# Editing an antibody Fv against a DUF3303 domain-containing protein

The surface this antibody covers is made largely of helices and neighbouring loops, with hydrophobic side chains set among polar and charged ones. It belongs to a DUF3303 domain-containing protein from Desulfobotulus, and the sequence shown may be a single domain. All structures and outcomes here come from computation, not measurement.

Target: MQNIEIIRICAFNEASREEAVIKAREVIETCHNGGEGVAIWTSTDQSTDMLILLKRKGDIPIKSYSMEGLQIADYFSRFGWISHSLWQDIAPMEEKTSG

Starting Fv: VH: QVQLQQSGPELVRPGVSVKISCKGSGHTFTSKLMHWVRQSHVKSLEWIGVINSNNGASNYNQRFKGKATMTVDKSSSTAYLELARLTSEDSAIYYCSRFKNVLDNSLDYWGQGTTLTVSS VL: DIMLTQSPLSLPVSLGDQASISCRSSQGSQGLFPHLYIEWYLQKPGQSPKLLIYKTSNRDSGVPDRFSGSGSGTDFILKISRVEAEDLGVYYCFQNLHSPATFGGGTKLEIK

Predicted structure:
Amino acid sequence: MQNIEIIRICAFNEASREEAVIKAREVIETCHNGGEGVAIWTSTDQSTDMLILLKRKGDIPIKSYSMEGLQIADYFSRFGWISHSLWQDIAPMEEKTSG
Amino acid sequence: QVQLQQSGPELVRPGVSVKISCKGSGHTFTSKLMHWVRQSHVKSLEWIGVINSNNGASNYNQRFKGKATMTVDKSSSTAYLELARLTSEDSAIYYCSRFKNVLDNSLDYWGQGTTLTVSS
Amino acid sequence: DIMLTQSPLSLPVSLGDQASISCRSSQGSQGLFPHLYIEWYLQKPGQSPKLLIYKTSNRDSGVPDRFSGSGSGTDFILKISRVEAEDLGVYYCFQNLHSPATFGGGTKLEIK
Repeated sequence: MQNIEIIRICAFNEASREEAVIKAREVIETCHNGGEGVAIWTSTDQSTDMLILLKRKGDIPIKSYSMEGLQIADYFSRFGWISHSLWQDIAPMEEKTSG
Repeated sequence: QVQLQQSGPELVRPGVSVKISCKGSGHTFTSKLMHWVRQSHVKSLEWIGVINSNNGASNYNQRFKGKATMTVDKSSSTAYLELARLTSEDSAIYYCSRFKNVLDNSLDYWGQGTTLTVSS
Repeated sequence: DIMLTQSPLSLPVSLGDQASISCRSSQGSQGLFPHLYIEWYLQKPGQSPKLLIYKTSNRDSGVPDRFSGSGSGTDFILKISRVEAEDLGVYYCFQNLHSPATFGGGTKLEIK
């Protein structure tokens, strides 16, 4: 069973998203194991939007946000509006191409 | 200029619940994270949890799951700690504290504390 | 859980002495961040804890320069170069990077 946290950032403007991406890269550069378990995504059709995805290990209590997630989401709220949400994979898809 | 004002002391019987409030005033905080900590003579300082005062996202110390419930009222800038099924072991001073930010990673503002006495 | 062990539990001093307080963690950083950071707080009787040091070695605003923090990995130290009467009280180390956030057991700095 896989759990992730998603921090969605709707930045105030394009410049704010650009700054947020720079800061998110800094977080990855300082992480253990080269940022494994963290992904940063920018929207291709909404120039103000980005995602920070955090992989959670082990059995995660329901509605339990990570300390890292809470601190990161709190920091990035300076760049725009934040949605911080918890996700669980109920029906994993095959990662292999079989179609 | 920034202040955290907690509700007054509580003297209660075992088995009931109590709700402690923590209201921020003064300049707007950049951080929305509010921490709850208790201090007893026996166990010293114990971290209860943290809640985002804007959206309610939280992390609890597992030792307090089922005992403590943190909530927020965004319209009044007030955080709440509810403690259930109280026993004498819950007698302590309860503090709220504000997280500064991830870069400094500190609790730089503390409420005055709320003394809870659970007496049979 | 990251447990913090402070020593000594009680530190009697004369005014003007140098004092050192140790905080040892049971493990290093385990989350996204590569280094465990320690905060230091002073609590005087009847008062809330007051921040002295954040991120292991940075003094909070208004904290005298006779206070210094240092350490890395699992071993951390708070030093007071010349103890003054206002420094008396209980010192706590704290980590707030990994859930549950945890405090040390406290070190009481008191007059001999």

Numbering is sequential along each chain, and residues called heavy or light belong to the antibody. At the start, the heavy chain meets the target's Tyr65, Met67, Leu70, Gln71, Asp74 and Tyr75, while light CDR-L1 lies against the target's Val27, Cys31, His32, Val38 and Glu68. Each variant is compared with its parent, the best design up to that point.

## Heavy asparagine 59 to serine

Heavy Asn59, in CDR-H2, hydrogen-bonds to the backbone of target Tyr65. With serine, computed binding is about the same, and the parent stays. Serine keeps that bond and adds one to the backbone of target Met67. Other contacts form around Met67, but CDR-L1 loses bonds to target Glu68 and His32, so gains and losses may cancel.

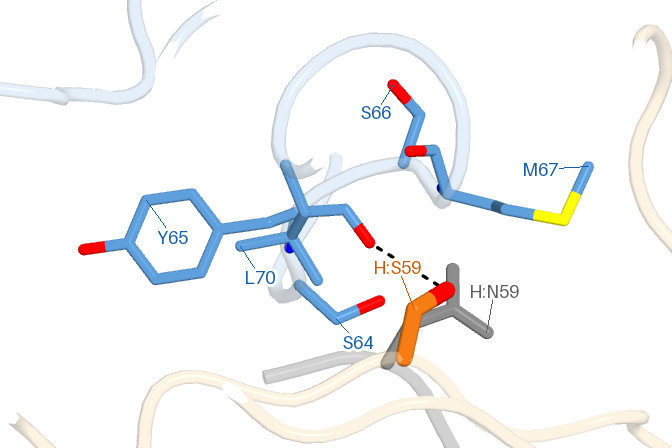
Heavy asparagine 59 to serine near target Tyr65 and Met67, with the old side chain gray, the new one orange and target residues blue. Each close-up shows one of several predicted models, with close polar atoms joined by dashes; the text counts only contacts that most of the models share.

## Heavy asparagine 105 to leucine

In CDR-H3, heavy Asn105 only grazes target Gln71. The predicted effect of leucine is neutral, and the edit is dropped. Leucine makes equally little contact, probably too little for its hydrophobicity to matter. Light Phe33 also loses its backbone bond to target His32.

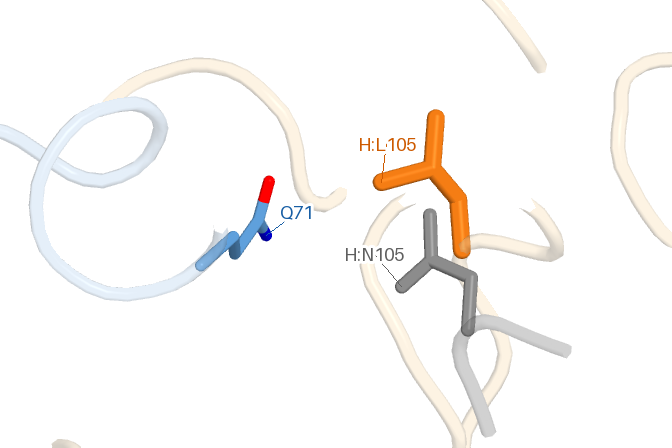
Heavy asparagine 105 to leucine, with target Gln71.

## Light serine 99 to aspartate

Light Ser99, in CDR-L3, rests against target Met67. The aspartate variant is predicted to bind about as well as the parent, which is retained. The new side chain scarcely reaches the methionine, suggesting that this small contact contributes little.

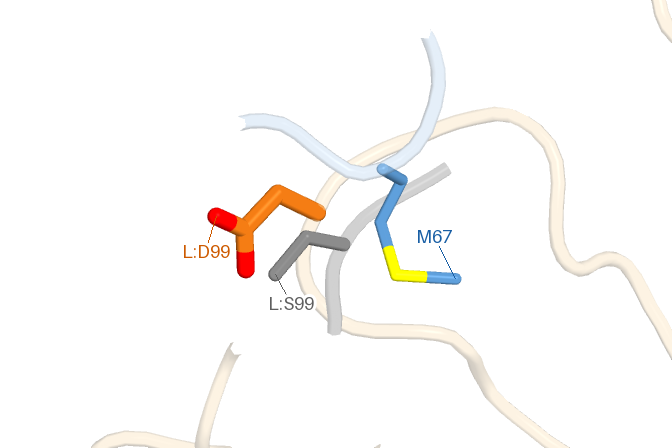
Light serine 99 to aspartate, with target Met67.

## Heavy serine 58 to arginine

Heavy Ser58 joins CDR-H2 to target Tyr65 through a hydrogen bond between backbones. Arginine leaves computed binding essentially unchanged and is not adopted. The bond disappears, and arginine merely brushes target Ser64, Tyr65 and Leu70. That bond therefore appears dispensable.

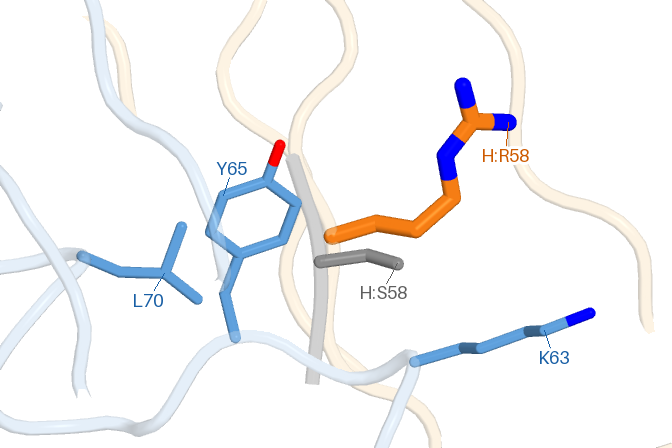
Heavy serine 58 to arginine, with target Lys63, Tyr65 and Leu70.

## Heavy alanine 57 to serine

Heavy Ala57, also in CDR-H2, sits against target Tyr65. Serine makes no appreciable difference to predicted binding, so alanine remains. The tyrosine contact persists, as might be expected when one small side chain replaces another.

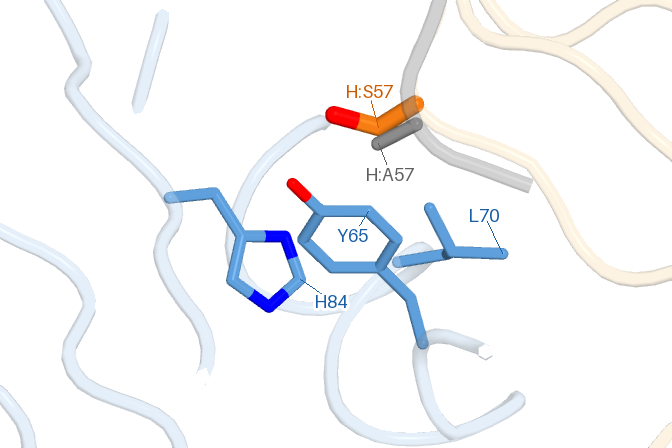
Heavy alanine 57 to serine, with target Tyr65, Leu70 and His84.

## Light serine 99 to arginine

This edit replaces light Ser99, the CDR-L3 neighbour of target Met67, with a long, positively charged residue. The predicted effect is strongly negative, and the parent stands. The complex can no longer be modelled with confidence, so no new contacts can be assigned. Since aspartate is tolerated, arginine's length or positive charge may be responsible.

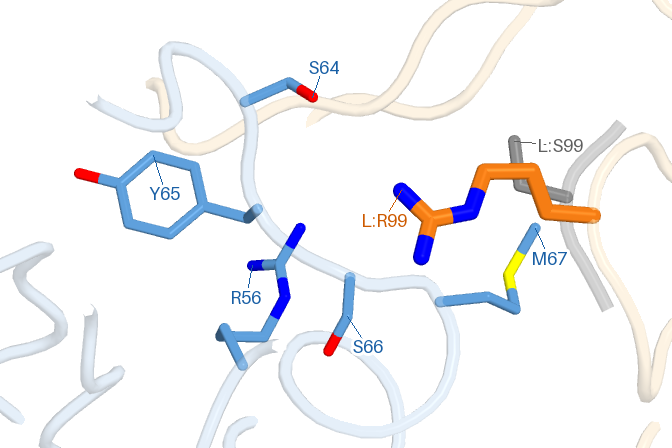
Light serine 99 to arginine, with target Arg56, Tyr65 and Met67.

## Heavy lysine 32 to asparagine

Heavy Lys32, in CDR-H1, bonds through its backbone to target Asp74. Computed binding holds level with asparagine, and the edit is not kept. The backbone bond survives, and a hydrogen bond to target Ser77 appears. An exposed polar bond may gain little because it replaces bonds to water.

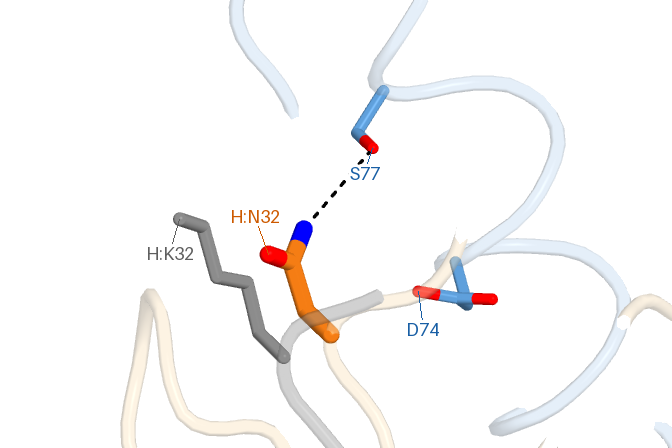
Heavy lysine 32 to asparagine, with target Asp74 and Ser77.

## Light proline 34 to serine

Light Pro34, in CDR-L1, lies against target His32. The serine variant is predicted to bind better and becomes the parent. Serine keeps the histidine contact and hydrogen-bonds to the backbone of target Thr30 through both its own backbone and its side chain. Proline has no backbone NH and restricts loop shape, so its removal may let CDR-L1 settle more favorably.

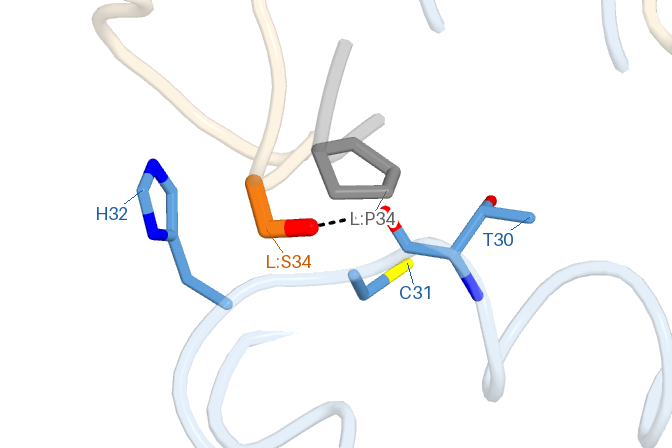
Light proline 34 to serine, with target Thr30, Cys31 and His32.

## Heavy valine 102 to proline

Heavy Val102, in CDR-H3, contacts target Gln71 and Tyr75. With proline, computed binding goes up sharply, and this variant, which also carries light Ser34, is the new parent.

Proline retains only the Gln71 contact, but its neighbours change. Heavy Asn101 now lies against target Gln71 and bonds to its backbone, the backbone of heavy Leu103 bonds to target Lys23, and heavy Phe99 leaves Gln71. The likely benefit is conformational, with the proline ring holding CDR-H3 in a shape that suits the helical surface.

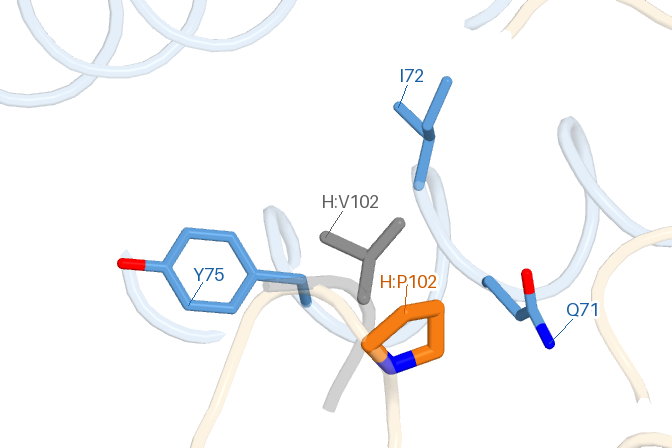
Heavy valine 102 to proline, with target Gln71, Ile72 and Tyr75.

## Light asparagine 96 to histidine

The backbone of light Asn96, in CDR-L3, hydrogen-bonds to target Gln71. Histidine has a neutral predicted effect and is not carried forward. The same bond forms, consistent with an interaction that depends little on the side chain.

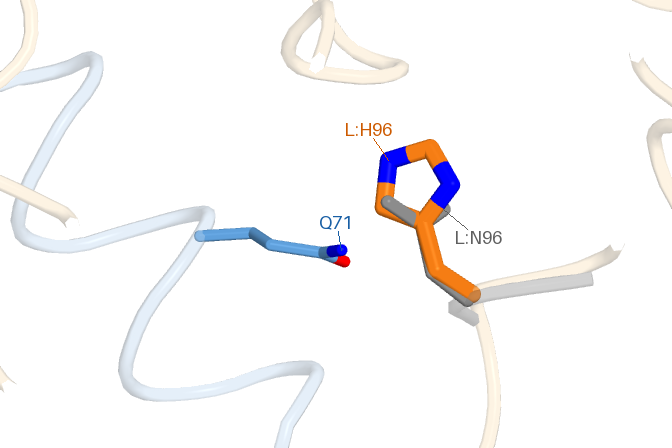
Light asparagine 96 to histidine, with target Gln71.

## Light phenylalanine 33 to valine

In the parent's CDR-L1, light Phe33 nestles among target Thr30, Cys31, Glu68 and Ile72, and its backbone bonds to target His32. Computed binding goes down with valine, so phenylalanine stays. Only the backbone bond remains, and heavy Leu103 also loses contact with target Val27. Valine is hydrophobic but probably too short to fill the space the ring occupies.

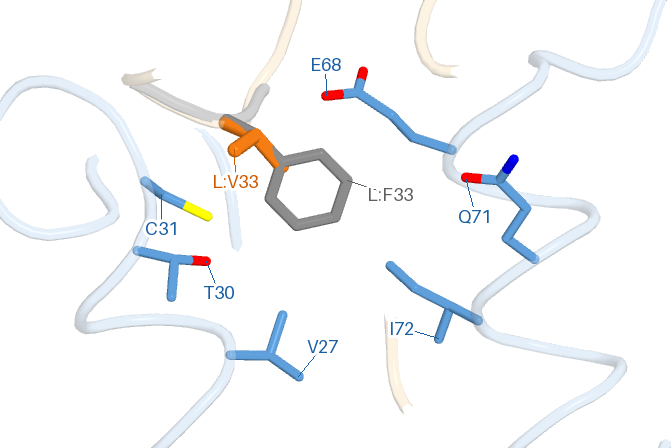
Light phenylalanine 33 to valine, with target Thr30, Cys31, Glu68 and Ile72.

## Heavy alanine 57 to tryptophan

Here heavy Ala57, which touches target Tyr65, is exchanged for a large aromatic residue. The variant is predicted to bind worse and is set aside. Tryptophan keeps the tyrosine contact, adds a hydrogen bond to it, and reaches target Ile82, Ser83 and His84. These extra contacts do not explain the decline. Given that serine is tolerated, the bulk may strain the fit of CDR-H2.

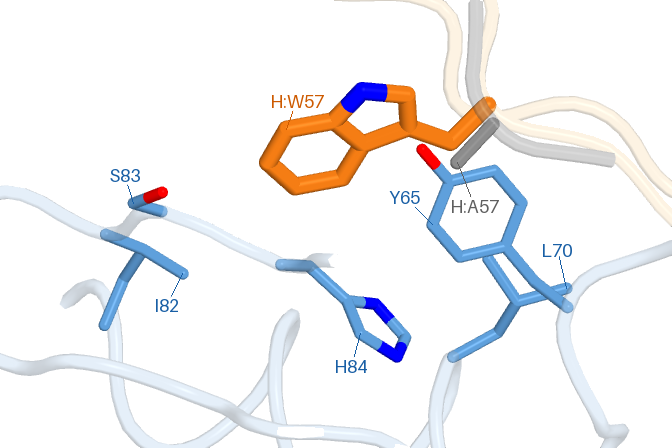
Heavy alanine 57 to tryptophan, with target Tyr65, Ile82, Ser83 and His84.

## Light glycine 31 to arginine

Light Gly31, in CDR-L1, makes only glancing contact with target His32 and Glu68. The predicted effect of arginine is negative, and the parent is unchanged. Arginine bonds to the backbone of target Lys55, but the adjacent light Leu32 loses its backbone bonds to target His32 and Glu68 and its contact with target Gly37. Glycine may permit a loop shape that seats this leucine.

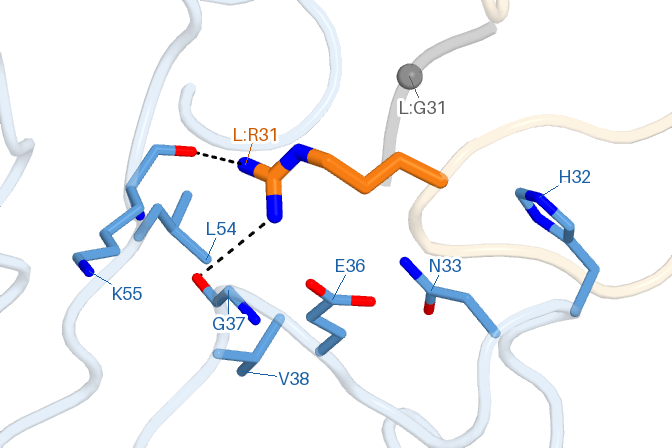
Light glycine 31 to arginine, with target His32, Gly37 and Lys55.

## Light serine 34 to arginine

Light Ser34 bonds to the backbone of target Thr30 and touches target His32. With arginine, computed binding stays roughly where it is, and serine is retained. Arginine gives up those contacts and only skims target Cys31, while light Phe33 gains contact with target Val27. Serine's bonds thus seem replaceable in this parent, and its earlier advantage may owe more to the removal of proline.

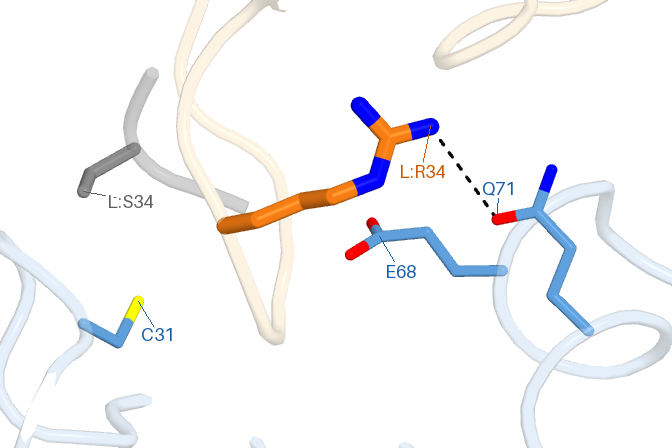
Light serine 34 to arginine, with target Cys31, Glu68 and Gln71 and the old binder laid onto the new pose.

## Heavy asparagine 101 to serine

Heavy Asn101, in CDR-H3, leans on target Gln71 and bonds to its backbone. The serine variant is predicted to bind much like the parent and does not replace it. Serine has no consistent target contact, heavy Leu103 parts from target Val27, and light His98 loses a bond to target Glu68. The contacts do not account for this tolerance, but it suggests that the gain from heavy Pro102 does not hinge on Asn101.

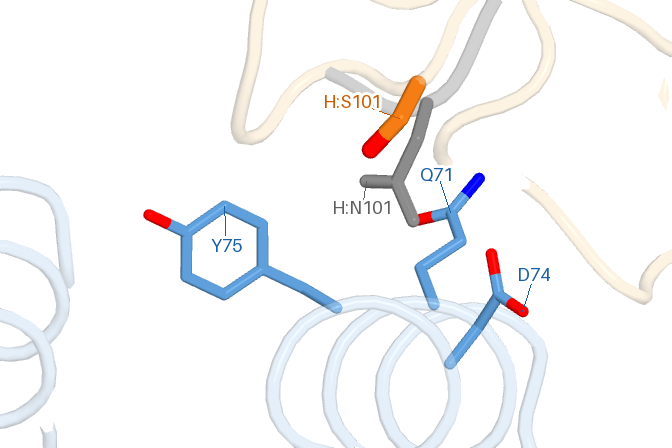
Heavy asparagine 101 to serine, with target Gln71, Asp74 and Tyr75.

## The resulting design

The best design carries two edits, light proline 34 to serine and heavy valine 102 to proline. It is predicted to bind far better than the starting Fv, and its interface is modelled with confidence.

Final Fv: VH: QVQLQQSGPELVRPGVSVKISCKGSGHTFTSKLMHWVRQSHVKSLEWIGVINSNNGASNYNQRFKGKATMTVDKSSSTAYLELARLTSEDSAIYYCSRFKNPLDNSLDYWGQGTTLTVSS VL: DIMLTQSPLSLPVSLGDQASISCRSSQGSQGLFSHLYIEWYLQKPGQSPKLLIYKTSNRDSGVPDRFSGSGSGTDFILKISRVEAEDLGVYYCFQNLHSPATFGGGTKLEIK

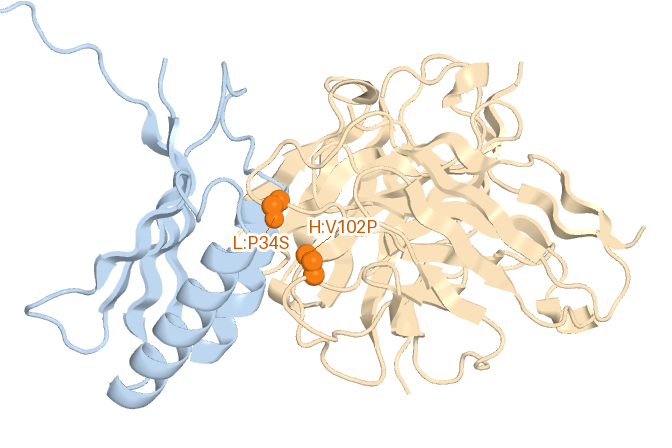
The final complex, with the target pale blue, the binder pale orange and the side chains that differ from the start as orange spheres.

## What the predictions favor on this target

Against the target's Gln71, the predictions favor proline at heavy 102, probably for the shape it gives CDR-H3. Beside it, hydrophobic heavy Leu103 covers target Val27, Ile72 and Tyr75, and acidic heavy Asp104 forms a salt bridge with target Arg78. Heavy Leu33 covers target Leu70, Gln71 and Asp74, heavy Ser31 bonds to Asp74, and heavy Trp47 meets target Met67. These supporting residues are never edited, so their importance is inferred from contacts alone.

Around the target's Cys31 and His32, the predictions favor glycine at light 31, a large hydrophobic ring at light 33 and a residue other than proline, such as serine, at light 34. Light Leu32, also unedited, contributes both nonpolar contact and backbone bonds. Next to target Tyr65, heavy 57 is best kept small.

The edits to avoid are shrinking light Phe33 to valine, placing tryptophan at heavy 57, and introducing arginine at light 31 or, above all, light 99. Additional contacts alone do not reliably raise computed binding, which appears to depend more on loop shape and side chains that fit the available space.